The target was the DUF370 domain-containing protein from Bacillota.

Target sequence: MFLHIGDDLVVREKDIIGIFDFETATLSKHTKKYLQDKEKKHMTLAISEQLPKAFVVIQRKKVSDSKVFFTLVSSLTLKKRAENNRLTE

Starting nanobody, numbered sequentially rather than by an antibody scheme: QLQLVESGGGLVQAGGSLRLSCTASGSYTTMGWFRQGPGKEREFVAYIIVAINLTYYADSVKGRFTISRDNAKNTLYLQMNSLKSEDTAVYYCAAIPSGYDGTDVWGKGTRVTVSS

Folding the sequences together gives this model.
Amino acid sequence: MFLHIGDDLVVREKDIIGIFDFETATLSKHTKKYLQDKEKKHMTLAISEQLPKAFVVIQRKKVSDSKVFFTLVSSLTLKKRAENNRLTE
Amino acid sequence: QLQLVESGGGLVQAGGSLRLSCTASGSYTTMGWFRQGPGKEREFVAYIIVAINLTYYADSVKGRFTISRDNAKNTLYLQMNSLKSEDTAVYYCAAIPSGYDGTDVWGKGTRVTVSS
Repeated sequence: MFLHIGDDLVVREKDIIGIFDFETATLSKHTKKYLQDKEKKHMTLAISEQLPKAFVVIQRKKVSDSKVFFTLVSSLTLKKRAENNRLTE
Repeated sequence: QLQLVESGGGLVQAGGSLRLSCTASGSYTTMGWFRQGPGKEREFVAYIIVAINLTYYADSVKGRFTISRDNAKNTLYLQMNSLKSEDTAVYYCAAIPSGYDGTDVWGKGTRVTVSS
């Protein structure tokens, strides 16, 4: 099952480690450091040229490092999309 | 409700510099600059993700424009150097308010005219 995470980018749902809202997730200093470290390693990607609301952490089995995608689609909307996919299976 | 007020626009010669300001009346998670030139669609310029101080720039302005914040004044800046006639536009500040999953908030814009 695939999930649209913004613009024309589609990912496999099973590769999604988590879907996070910037405001609440970055209250944690561990989350801030995680994102800063991923940025330094060039493992972050802005999906579009719009203000991002959320980030999605993707881990593929054949790839050693996870990637972080910044999206204008809210974490709530992304979670609802994933729920609807399961209902239409 | 978050409100955004831009200032600093004006007339400048090509090759010159201007600094735009955007003062916010509340808190936000991401904030940035957009512009709309005559007869063109609105386009992205730059944004900042506040919590991690991460900046992102459109290719057309990289190396010439710098986004920055003054937390004490709750103000976002856009330093524009090496201005070109193509940079002539109304510049808008926009932000994602804290506590909302919803719509971006936009300022009224400030006009920048670059004469050649």

Every structure and effect described here came from computational prediction, not measurement.

The G32N+L54V+I96W variant was predicted to bind far worse than the starting design. Originally, the binder's Gly32 grazed target Leu51, its Ile96 rested against Leu51 and Lys53, and its Leu54 lay on Glu39 and Phe70. No reliable pose emerged for the variant. Larger side chains may have crowded target Leu51, but no single change could be blamed.

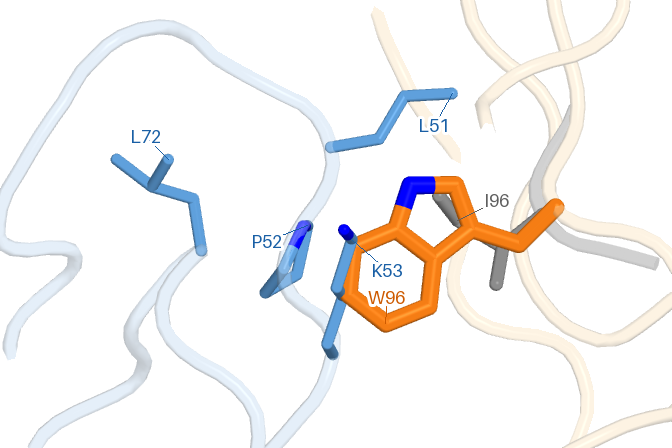
I96W laid onto the earlier pose, with the old side chain gray, the new one orange, and target Leu51, Pro52, Lys53 and Leu72 blue. Only one of the repeated predictions is pictured each time, with dashes for its possible hydrogen bonds; a bond that most other predictions lack is treated as absent in the text.

The G32L+Y56P+D104S substitutions sharply reduced predicted affinity. The binder's Tyr56 had sat against target Ala46, while its Gly32 and Asp104 just reached Leu51 and Lys53, respectively. Again the nanobody could not be placed with confidence. Bulk at position 32 was one plausible cause, and proline's constraint on the backbone another.

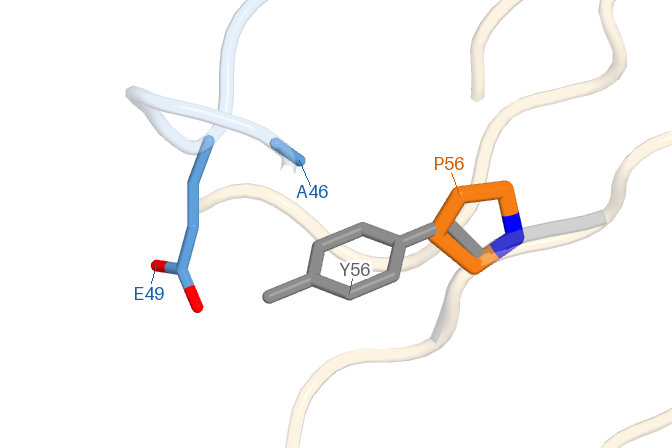
Y56P laid onto the earlier pose, beside target Ala46 and Glu49.

With Y47M, modelled binding deteriorated relative to the incumbent, still the starting design. Binder Tyr47 had covered target Leu51 and Pro52. Methionine kept those contacts and added target Ile47 and Phe70, but the pose shifted: binder Thr30 and Ile49 lost their packing against Pro52, and binder Glu41 approached the like-charged target Glu49. A flexible chain apparently could not position the nanobody as the ring had.

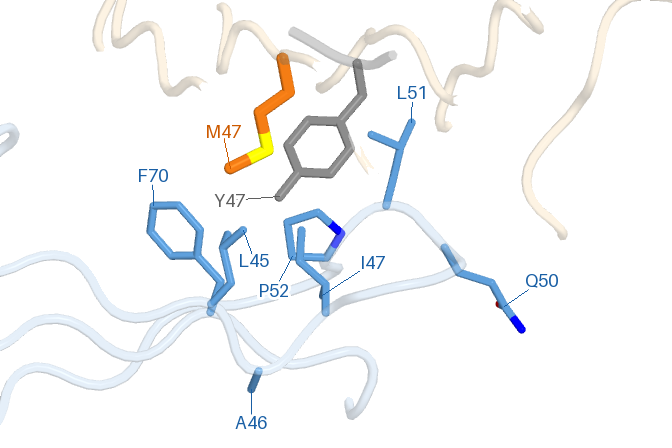
Y47M among target Ile47, Leu51, Pro52 and Phe70.

Checked in silico, G32A+G99E+D101E looked like a severe downgrade. The backbone of binder Gly99 had hydrogen-bonded to target Glu23, whereas binder Asp101 had no stable partner. With no trustworthy pose, the cause stayed uncertain. Glutamate at 99 might have repelled Glu23, or even a methyl group at 32 might have crowded target Leu51.

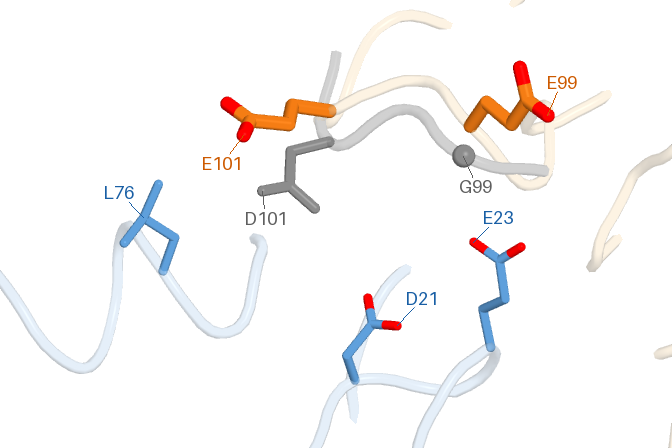
G99E+D101E laid onto the earlier pose, near target Asp21, Glu23 and Leu76.

The I96V+P97A variant was predicted to bind better and became the incumbent. Binder Val96 met target Leu51 and Lys53 just as isoleucine had, and position 97 made no lasting contact before or after. The contacts at these positions did not explain the gain, although removing proline may have let the loop settle more comfortably.

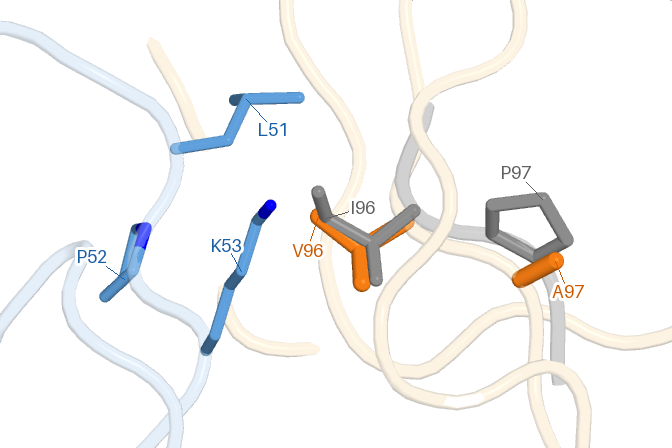
I96V+P97A with target Leu51, Pro52 and Lys53.

The M31L substitution was neutral for predicted affinity and was not kept. Binder Met31 had only brushed target Leu51, and leucine made no persistent contact, so this exchange of hydrophobic side chains probably gave up little.

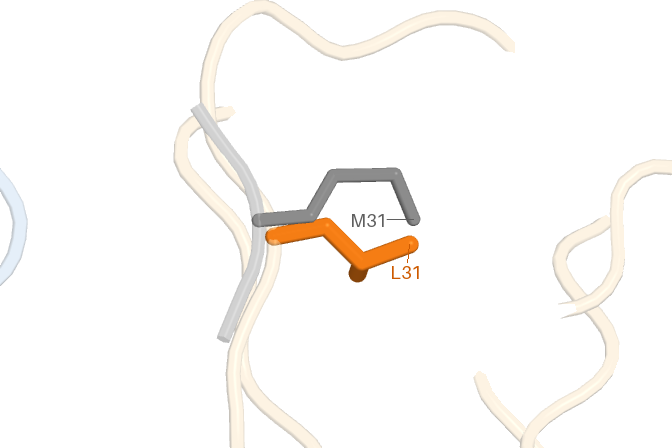
M31L, with no target residue close enough to draw.

For G102N+D104T, computed binding stayed about level with the incumbent, which was retained. Binder Asn102 preserved glycine's backbone hydrogen bond to target Lys53. Binder Asp104, which by now formed a salt bridge with that lysine, gave way to a threonine that only skimmed Leu51 and Lys53. Either the bridge was worth little or the asparagine compensated.

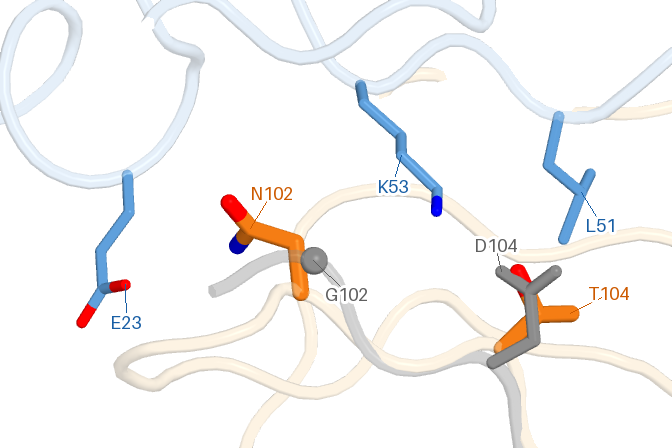
G102N+D104T near target Glu23, Leu51 and Lys53.

In silico, T30V looked like a wash and was set aside. Binder Thr30 had both touched target Pro52 and hydrogen-bonded to its backbone. Valine, similar in shape but without the hydroxyl, lost the bond and packed against target Leu51 as well as Pro52. Binder Ile49 also slipped off Pro52, and binder Val96 off target Lys53. The extra hydrophobic contact may have balanced these losses.

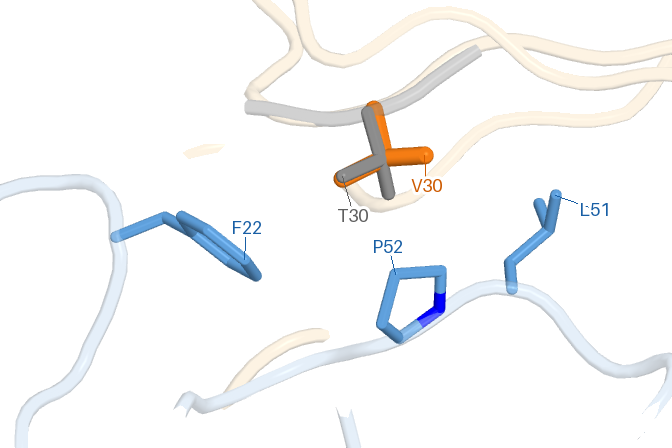
T30V beside target Phe22, Leu51 and Pro52.

The L54S variant was predicted to bind about the same, so leucine stayed. Binder Leu54 had leaned on target Glu39 and Phe70, whereas serine hydrogen-bonded to Glu39. In this background, exchanging packing for a polar bond seemed an even trade.

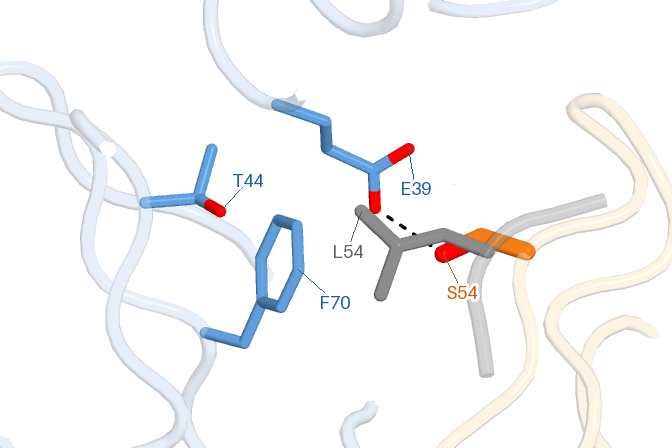
L54S with target Glu39, Thr44 and Phe70.

The Y56L+S98K+G102N substitutions enhanced predicted affinity, and all were carried forward. Binder Leu56 only grazed target Ala46 and Ser48, a lighter contact than tyrosine's with Ala46. Binder Lys98, however, settled against target Glu23, which serine had scarcely reached, bringing a positive charge near the acid. Binder Asn102 kept the backbone bond to target Lys53 and now packed against it too. Those additions plausibly accounted for the gain, though none was tested alone.

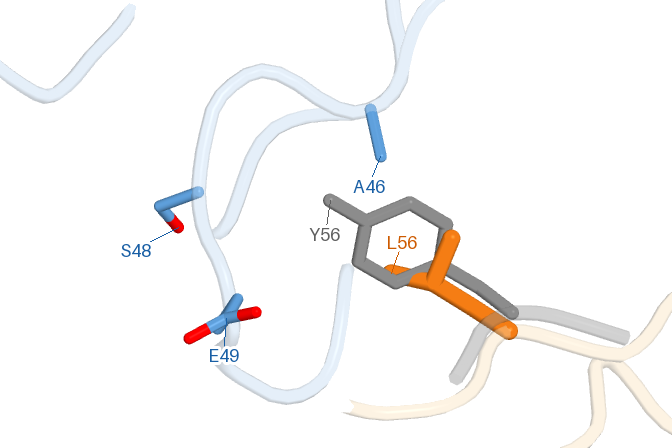
Y56L near target Ala46, Ser48 and Glu49.

With I52W, modelled binding fell far below the incumbent's. Binder Ile52 had fitted against Lys32, Leu35 and Gln36 on a target helix. Tryptophan instead met target Phe22, Leu35 and Phe55, and the pose moved, separating binder Thr29, Phe44 and Ile49 from target Phe22, Glu49 and Pro52, respectively. The indole was probably too large to fit without disturbing the rest of the interface.

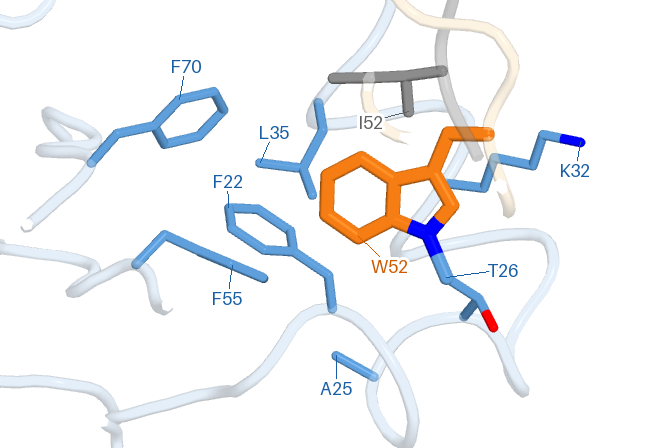
I52W among target Phe22, Lys32, Leu35 and Phe55.

Checked computationally, T30Q+N102Q looked like a large step down. Binder Gln30 retained the bond to the backbone of target Pro52 and reached Phe22, while binder Gln102 added a bond to the backbone of target Lys53. Elsewhere, binder Thr29 lost target Phe22 and binder Val96 lost Lys53. The longer side chains may have displaced their neighbours, but the contacts hardly explained so large a drop.

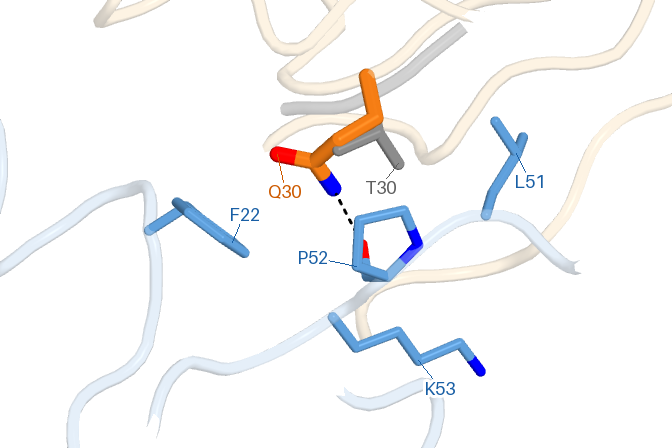
T30Q with target Phe22, Leu51, Pro52 and Lys53.

The T30V+G99Y+D104Y variant was expected to bind worse. Binder Val30 again gave up the bond to target Pro52, and binder Tyr99 kept its backbone bond to target Glu23 while adding packing. Binder Tyr104 replaced the salt bridge with packing against target Leu51 and Lys53 and a bond to the Leu51 backbone; binder Val96 lost Lys53. Since T30V alone had been neutral earlier, suspicion fell on the tyrosines or the combination.

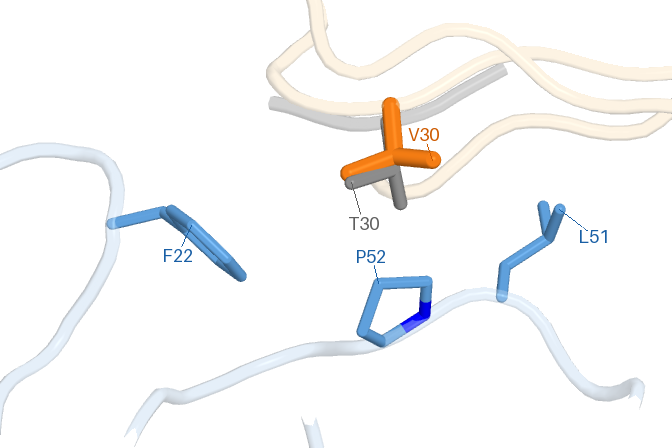
T30V against target Phe22, Leu51 and Pro52.

The A51M+I52H+D104W substitutions greatly reduced predicted affinity and left no dependable pose. Binder Ala51 had nestled against target Thr26, binder Ile52 against the helix carrying Leu35, and binder Asp104 had paired with target Lys53. Added bulk, a more polar residue at 52 and the lost charge could each have contributed.

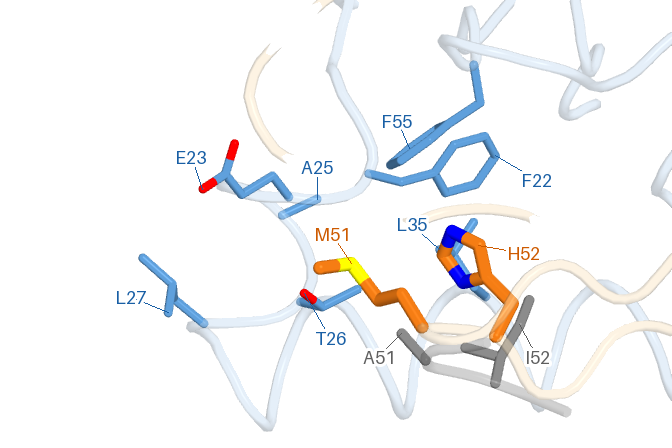
A51M+I52H laid onto the earlier pose, near target Phe22, Thr26, Leu35 and Phe55.

When L54S was tried on the current incumbent, computed binding improved, and the change was kept. Binder Ser54 again traded packing against target Glu39 and Phe70 for a hydrogen bond to Glu39, a natural partner for a hydroxyl. This time binder Leu56 also closed onto target Ala46. Position 56 had been tyrosine in the earlier, neutral attempt, so serine's value may have depended on this neighbour.

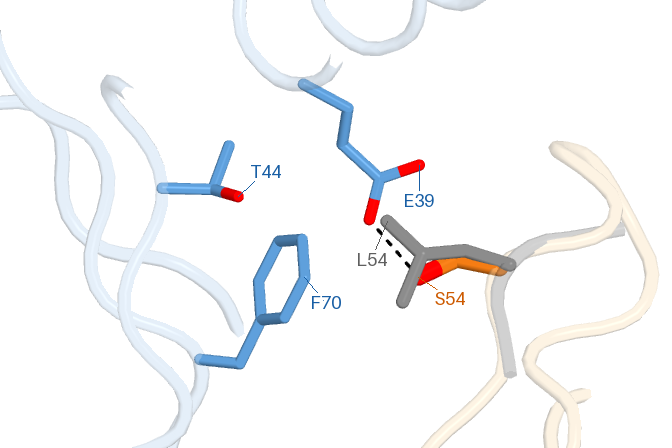
L54S beside target Glu39, Thr44 and Phe70.

In silico, I49V+A94F+A95S looked like a major downgrade. Binder Ile49 had spanned a hydrophobic patch formed by target Phe22, Pro52 and Phe70, while binder Ala94 and Ala95 lay at the fringe of target Leu51. The variant could not be reliably positioned. Valine may have underfilled the patch, or phenylalanine and serine may have upset the fit around Leu51.

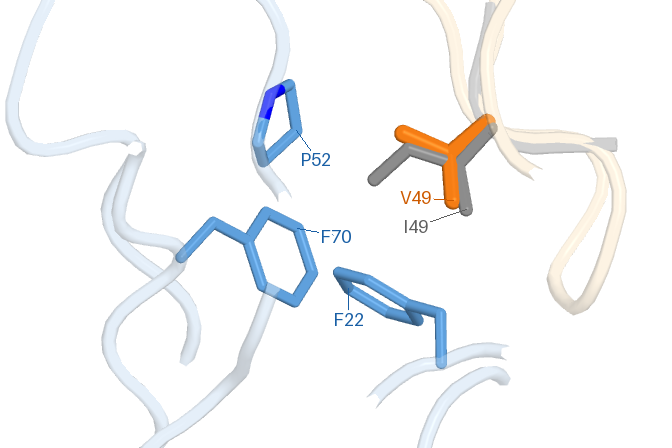
I49V laid onto the earlier pose, with target Phe22, Pro52 and Phe70.

The G32W variant was predicted to bind far worse, with no credible pose. Here the change at binder Gly32 stood alone. Glycine's slight contact with target Leu51 probably understated its role, which seemed to be leaving room for that leucine. This fitted the earlier variants carrying asparagine, leucine or alanine there, although those had other changes too.

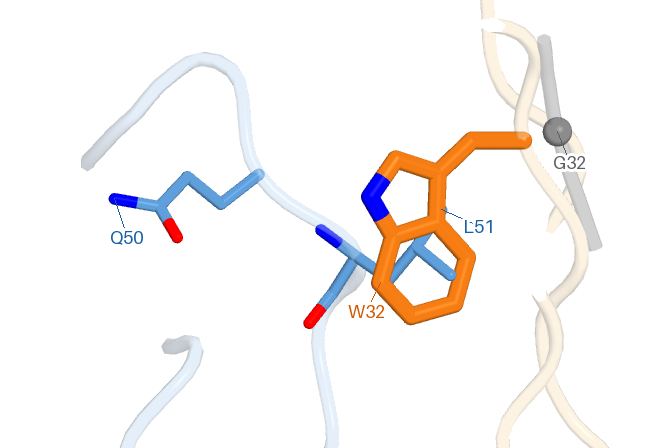
G32W laid onto the earlier pose, next to target Gln50 and Leu51.

The Y47F substitution reduced predicted affinity. Binder Phe47 kept tyrosine's contacts with target Gln50, Leu51 and Pro52 and added Ala46, which binder Leu56 in turn lost. No hydrogen bond to the target had been seen for the hydroxyl, so its role was unclear; it may have helped orient the ring.

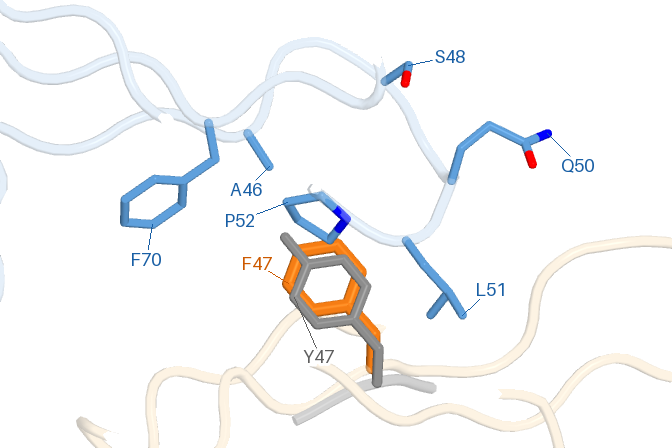
Y47F among target Ala46, Gln50, Leu51 and Pro52.

With V96I, modelled binding was essentially unchanged, and the incumbent kept its valine. Either binder side chain lay against target Leu51 and Lys53. This suggested that the earlier gain from I96V+P97A owed more to removing proline, though the background had since changed.

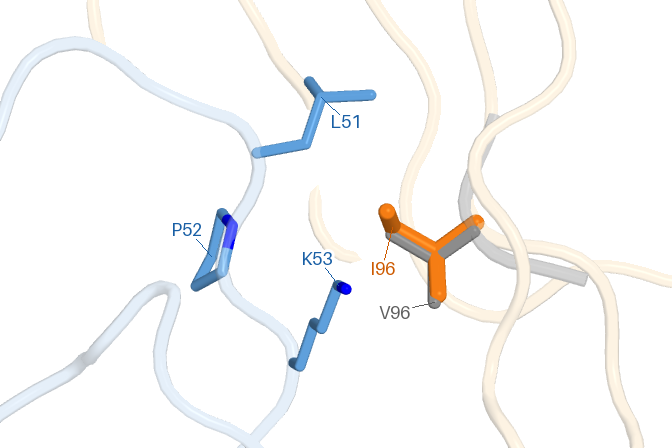
V96I with target Leu51, Pro52 and Lys53.

The best design overall carried L54S+Y56L+I96V+P97A+S98K+G102N. It was predicted to bind far better than the starting nanobody, through a confidently modelled interface.

Final sequence: QLQLVESGGGLVQAGGSLRLSCTASGSYTTMGWFRQGPGKEREFVAYIIVAINSTLYADSVKGRFTISRDNAKNTLYLQMNSLKSEDTAVYYCAAVAKGYDNTDVWGKGTRVTVSS

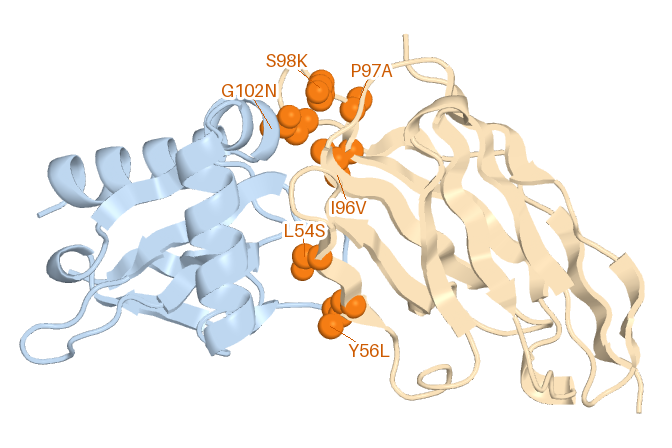
The final complex, with the target pale blue, the binder pale orange and side chains that differ from the start as orange spheres.

Taken together, the predictions favored a binder that closely surrounded target Leu51, Pro52 and Lys53. On the binder, that meant tyrosine at 47, Phe34 against Leu51, Ile49 across the hydrophobic patch, valine or isoleucine at 96, threonine or valine at 30, and glycine at 32, apparently to leave space. The binder's compact Ala51 and aliphatic Ile52 covered the target's helical surface.

Around that core, the favored design matched the target's charges with polar partners: binder Ser54 at target Glu39, helpful once binder Leu56 was present, and binder Lys98 and the Gly99 backbone at target Glu23. Binder Asn102 and Asp104 engaged target Lys53, though the salt bridge appeared dispensable in one variant. Alanine seemed preferable to proline at binder position 97. The predictions argued against replacing binder Gly32, putting tryptophan at 52, exchanging binder Tyr47 for methionine or phenylalanine, and enlarging several interface side chains at once, since new contacts often came at the expense of established ones.